Designing a minibinder against a DUF4783 domain

The target is a DUF4783 domain-containing protein from a Saprospiraceae bacterium, possibly just one domain of it.

Target sequence: MKTLLLSFVVVTSLAVDQNMESIYQAMSSGQVDQLLAQMDDQIELHVLDHQTIYDKSLVRNHLQKFFQDHKPKSCQPIHKGANKSDETSFTIAKLTTEDGEYRVFFYFKQQGDKFLIQEMRIDQD

Its site is formed by strands and adjoining loops, where hydrophobic F90, I92, F105 and Y107 lie among polar and charged residues such as E44, H79, R103, E119 and R121. The binder has 65 residues and meets this surface mainly through helices 2 and 3.

Starting binder: MSEFEKILAEFILAYEEVIEENGGDDEDEKLEELMSRFYSLLRNFPSKDKKELLRLFDELERRRR

Folding the sequences together gives this model.
């Protein structure tokens, strides 16, 4: 029992870290579909000075336009946080593009067995 | 003092308390939990308030490291 509980805690932490790594890879390559696959149906997207997008059906085009205008080179994590009591986490990363650097933020909440993105923000660095 | 400013003040006090109390043992985990909790409190606040909190996270972590 204690061994299973320890294994469960380790696996949960590793799964959250693996989700974050896949997000950094998708950002560095501009792979919008990989980001969408990890998003909750109720997503909030904020890109620079634009109004917040709450409709997931609009998210693809807005992210595609951002990556077309700001071709990514790399995405490096800066900070992360996790609150186990409400099963949420976040990461902040530096996105380097051909025209500058941006700060990207992802907020996750556990939905069943998965941590899904509920909020994504891209701001000027 | 606005509701947002009150939440920021509470966060800063809690952040400083964690730093003074421990000096590095489980400090990173406590701070990560504190940051996640306070961001969750602001989920329904305006975008500019959430942006300000995230900038404060960056500044505090740079000063600590």

All structures and outcomes here come from computed predictions, and no affinity has been measured. Each mutant is made from, and compared with, the incumbent, the best design so far. Substitutions are always in the binder.

What does R43Q do in the loop between helices 2 and 3?

Prediction: It is expected to hurt badly. R43 forms salt bridges with target E44 and E119 and rests against Y107. Neutral glutamine cannot keep those charge pairs, which may be why the mutant has no reliable placement on the target.

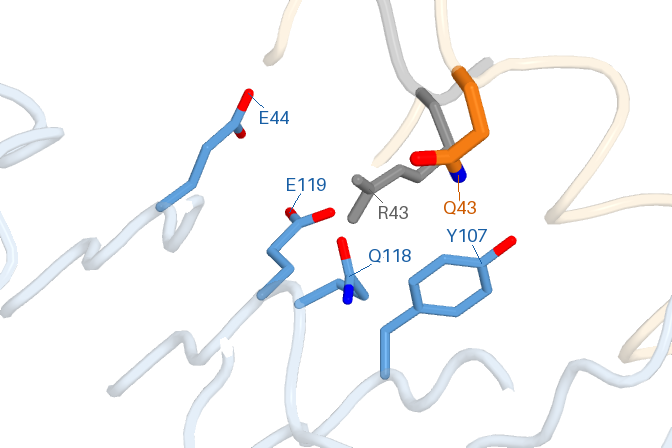
R43Q near target E44, Y107 and E119, with the old side chain gray, the new one orange and target residues blue. Here and below, any dashes link polar atoms that lie close in one sampled model; the text goes by what most predictions agree on, which may be fewer bonds.

How does E32L, in helix 2, fare?

Prediction: It is predicted to be very damaging. E32 lies against target K80 and G81, and its backbone hydrogen-bonds to that of A82. Leucine leaves the binding mode uncertain. It could offer the same backbone bond, so the lost carboxylate is a likelier cause.

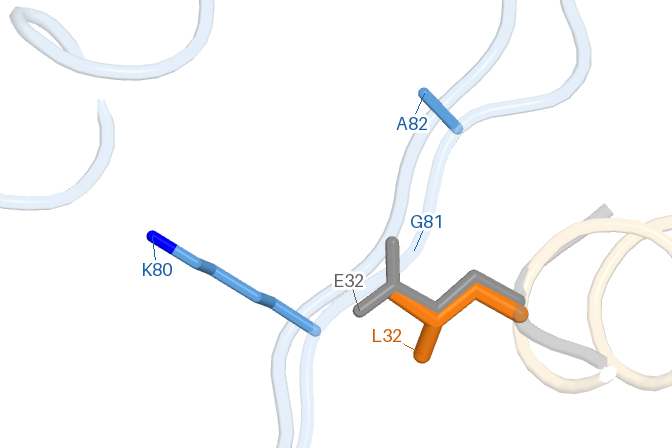
E32L beside target K80, G81 and A82.

What follows from Y39R, further along helix 2?

Prediction: A large loss is expected. Y39 nestles against target F105, Y107 and E119 and hydrogen-bonds to E119. Arginine could in principle pair with that glutamate, but it lacks the aromatic ring, and no dependable complex emerges.

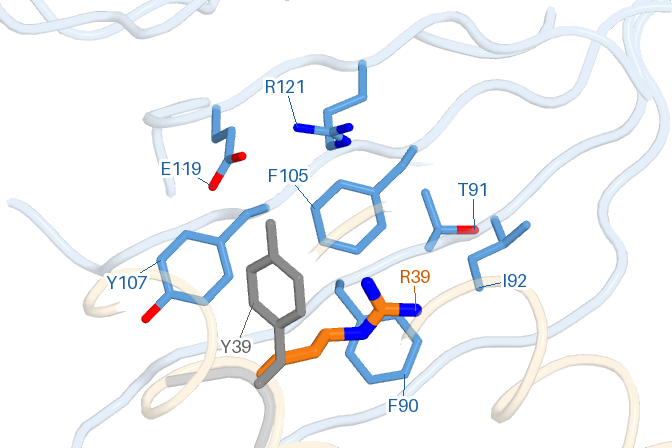
Y39R, laid onto the earlier design's pose, near target F105, Y107 and E119.

What about Y39H at the same position?

Prediction: This too is very damaging in the model, and the docking is uncertain. Histidine is aromatic but shorter and more polar. Both replacements suggest that tyrosine suits this spot by combining a broad ring for target F105 and Y107 with a hydroxyl that reaches E119.

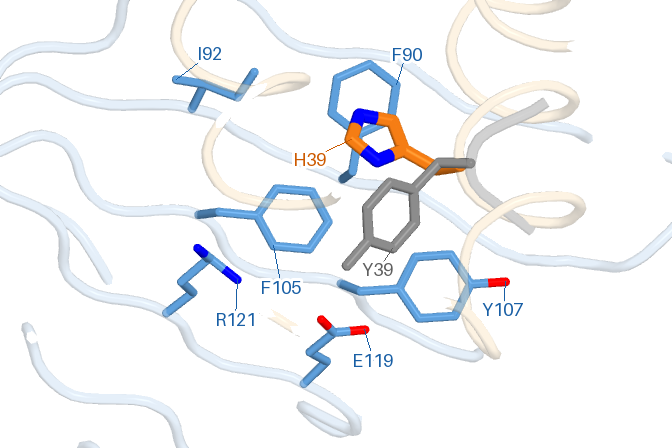
Y39H near target F105, Y107 and E119.

How do S47G and F57L, both in helix 3, act together?

Prediction: The pair is expected to hurt greatly. S47 hydrogen-bonds to target R121, and F57 leans on F90. Glycine removes the hydroxyl and favors helices less, while leucine removes the ring. The mutant cannot be placed reliably, and either change could be responsible.

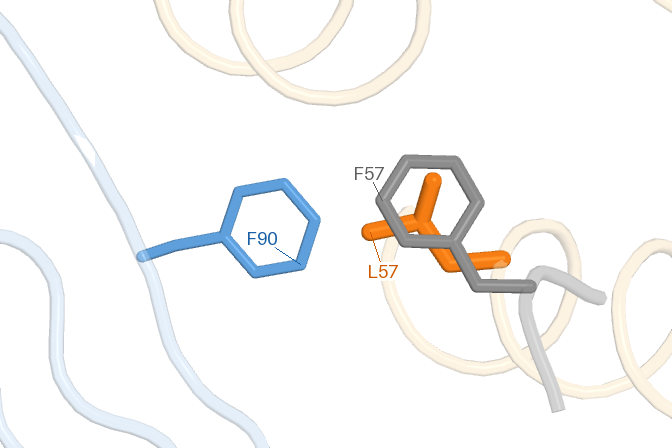
F57L beside target F90.

What happens with E29P in helix 2 and D58N in helix 3?

Prediction: They are predicted to be highly damaging, with no trustworthy pose. E29 makes a salt bridge with target K84, while D58 makes one with R103 and hydrogen-bonds to H79. Both charges vanish and proline may distort the helix, but these effects cannot be separated.

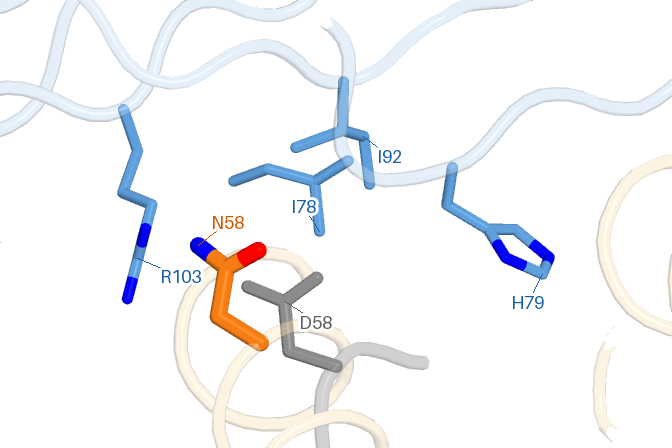
D58N near target H79 and R103.

How does the binder take R43H in the loop with D58G in helix 3?

Prediction: This mutant is expected to hurt, though less severely than the preceding ones. Mostly neutral histidine is a poor stand-in for the arginine bridging target E44 and E119, and glycine has no side chain for H79 or R103. The pose is uncertain, so contacts cannot explain the milder loss.

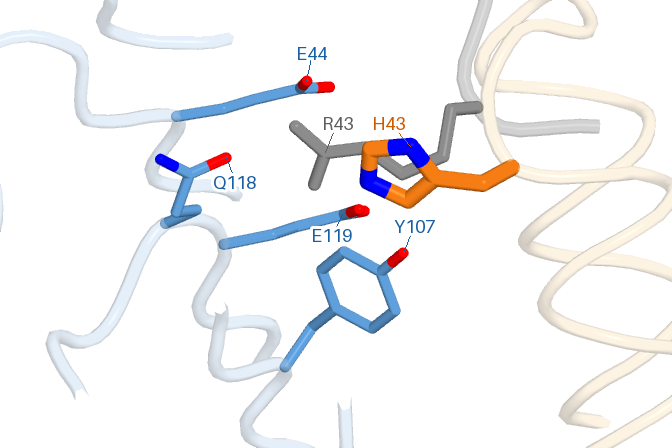
R43H near target E44, Y107 and E119.

What if F57L and D58N are combined in helix 3?

Prediction: The combination is predicted to be very damaging. It gives up the ring against target F90 and the charge paired with R103, and no clear binding mode remains. Neither substitution has been tried alone, so neither can take the blame.

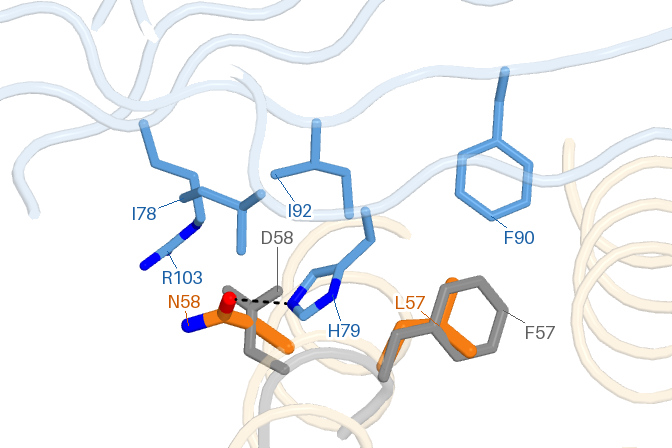
F57L and D58N near target H79, F90 and R103.

What is the effect of E33K with Y39H, both in helix 2?

Prediction: The pair is expected to hurt a great deal. E33 touches target N83, and lysine reverses its charge. The complex is again unresolved, but Y39H does that by itself, so little is learned about position 33.

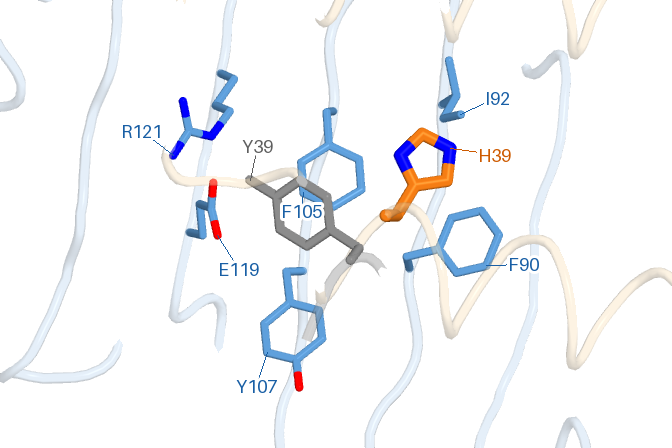
Y39H beside target F105, Y107 and E119.

How does D58L, in helix 3, fare?

Prediction: It is predicted to be highly advantageous. The hydrogen bond to target H79 and the salt bridge with R103 give way to leucine's contact with I92. Covering this hydrophobic residue, which asparagine and glycine are ill suited to do, plausibly outweighs the polar bonds.

Helix 2 also adjusts. Binder E32 leaves target G81 and A82, meets H79 and F90 and hydrogen-bonds to H79, while binder E33 loses touch with N83. This mutant becomes the incumbent, carrying L58 forward.

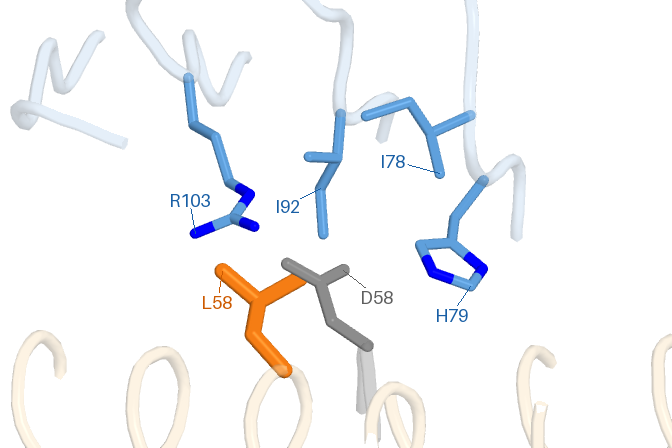
D58L among target I78, H79, I92 and R103.

What does E61M do near the end of helix 3?

Prediction: It is expected to hurt severely. E61 sits against target H79, and methionine leaves no credible docking. A polar or acidic neighbor may suit the histidine better, though this modest contact does not explain so large a loss.

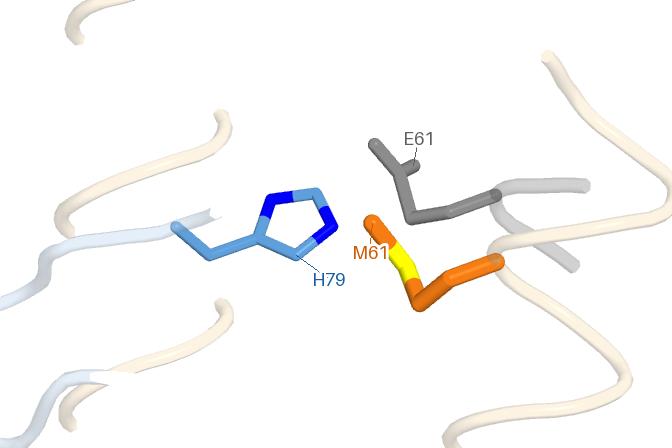
E61M, laid onto the earlier design's pose, beside target H79.

What comes of R43K in the loop with F57I in helix 3?

Prediction: Together they are predicted to be very damaging, and the pose becomes unreliable. In this incumbent, R43 has no salt bridges and lies near the like charge of target K109, while F57 contacts H79 and I92. Lysine keeps the charge, whereas branched isoleucine may fit poorly in the ring's place, but neither effect is isolated.

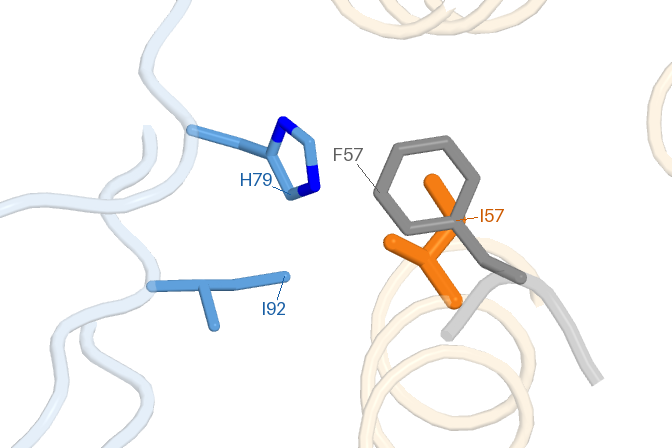
F57I beside target H79 and I92.

How do the helix 2 neighbors M35F and S36L perform?

Prediction: They are expected to help. M35 touches target F90, and phenylalanine reaches F105 as well. S36 hydrogen-bonds to the backbone of target G81 and A82. Leucine gives up those bonds, keeps contact with A82, N83 and F90, and extends to T88, S89 and Y107.

Binder S40 loses its hydrogen bonds to target D86 and T88, but broader hydrophobic coverage appears to compensate. The credit belongs to the pair, and both substitutions join L58 in the new incumbent.

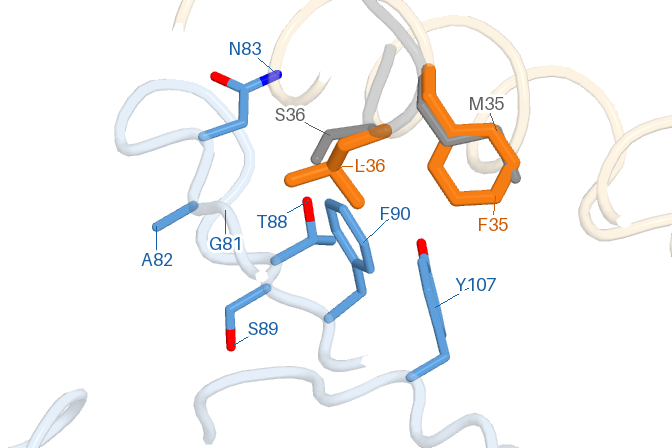
M35F and S36L near target A82, N83, T88, F90 and Y107.

What does E32Q do in helix 2?

Prediction: It is predicted to be damaging. Glutamine keeps the hydrogen bond to target H79 and the contacts with H79, K80 and F90, while binder S47 switches its hydrogen bond from target E44 to H46. Local contacts do not explain the loss. A benefit from negative charge near K80 would fit both this result and E32L.

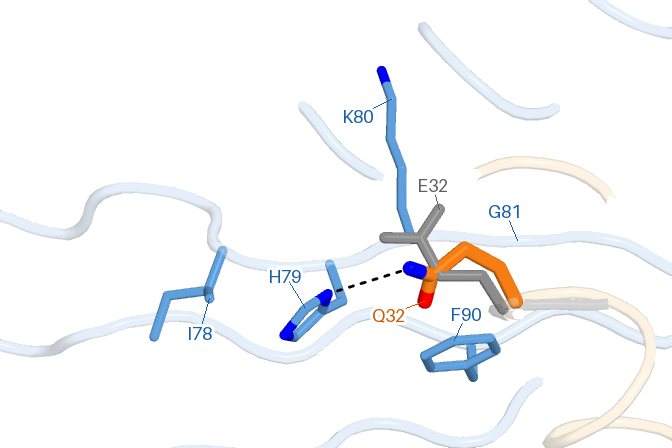
E32Q near target H79, K80 and F90.

And E32Q together with L54I in helix 3?

Prediction: The pair is expected to hurt. Q32 moves from target H79 toward G81 and hydrogen-bonds to the K80 backbone. L54 spans target I92 and F105, but isoleucine keeps only F105. Binder F57 gains contact with F90, and binder S47 trades its bond to E44 for a backbone bond to R121. E32Q alone could account for the decline.

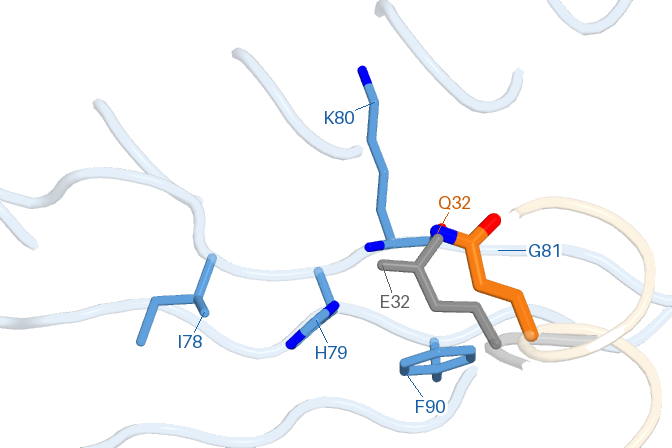
E32Q beside target H79, K80, G81 and F90.

How does L54I fare alongside R55D, also in helix 3?

Prediction: The pair is predicted to be tolerated, scoring about level with the incumbent, which stays. I54 again misses target I92, while position 55, previously without a steady partner, forms a salt bridge with R103. Binder K51 moves against target R121 and D123 and near the like charge of R103, and the hydrogen bonds from binder Y39 to R121 and binder S47 to E44 disappear. Gains and losses may cancel.

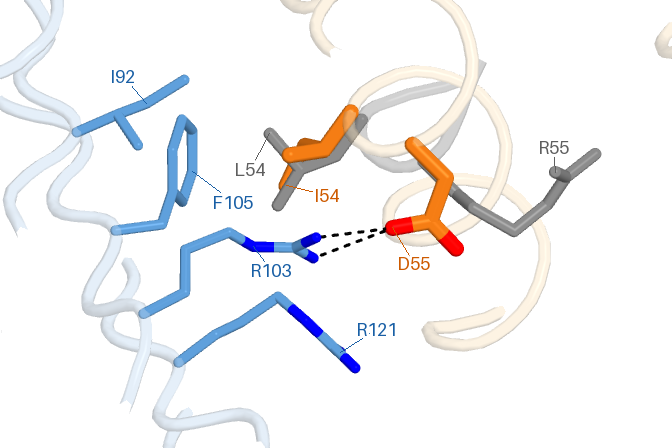
L54I and R55D near target I92, R103, F105 and R121.

What results from E32Q with S40T, both in helix 2?

Prediction: This mutant is expected to hurt. Q32 retains the glutamate's contacts and threonine retains serine's hydrogen bond to target Y107, while binder S47 swaps its bond to E44 for a backbone bond to R121. The missing charge at position 32 is again a plausible cause, and S40T shows no sign of making up for it.

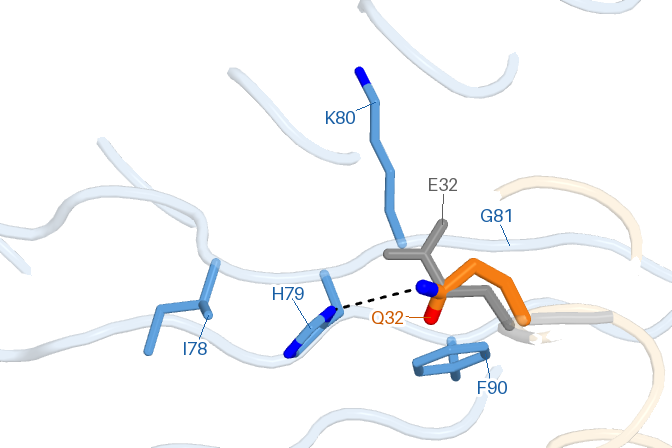
E32Q among target H79, K80 and F90.

The best design overall carries M35F, S36L and D58L. It is predicted to be far better than the start, with a confidently modelled interface.

Final binder: MSEFEKILAEFILAYEEVIEENGGDDEDEKLEELFLRFYSLLRNFPSKDKKELLRLFLELERRRR

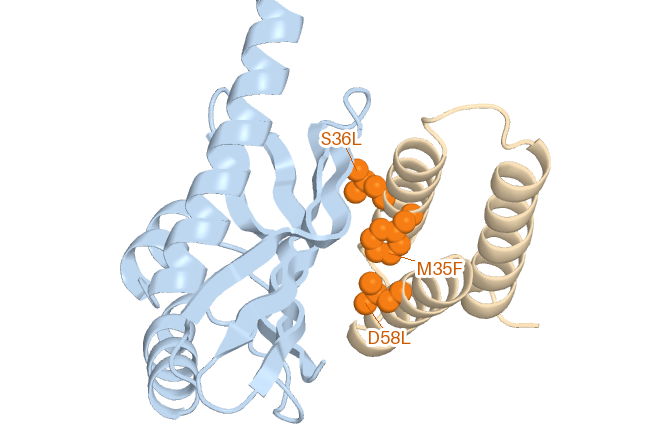
The final complex, with the target pale blue, the binder pale orange and the side chains that differ from the start as orange spheres.

For this target, the predictions favor broad hydrophobic coverage of F90, I92, F105 and Y107. Binder L58, against I92 and R103, gives the clearest single gain, and F35 and L36 help as a pair around F90. Binder L54 and F57 complete the cover over I92, although isoleucine at 54 is tolerated alongside D55. Position 39 favors tyrosine, with its ring against F105 and Y107 and its hydroxyl bonded to E119 and R121.

Around this core, the predictions favor glutamates at binder positions 32 and 61, beside target H79. The final model also has small hydroxyl side chains at 40 and 47, bonding to Y107 and to E44 and R121 respectively, and lysines at 50 and 51, pairing with E44 and E119 and with D123. These four positions are never varied alone.

The predictions argue against neutralizing E32, replacing Y39 with arginine or histidine, and putting methionine at 61. R43Q is costly in the starting pose, though R43 is not part of the final interface. Shrinking F57 is also suspect, but that evidence comes only from double mutants.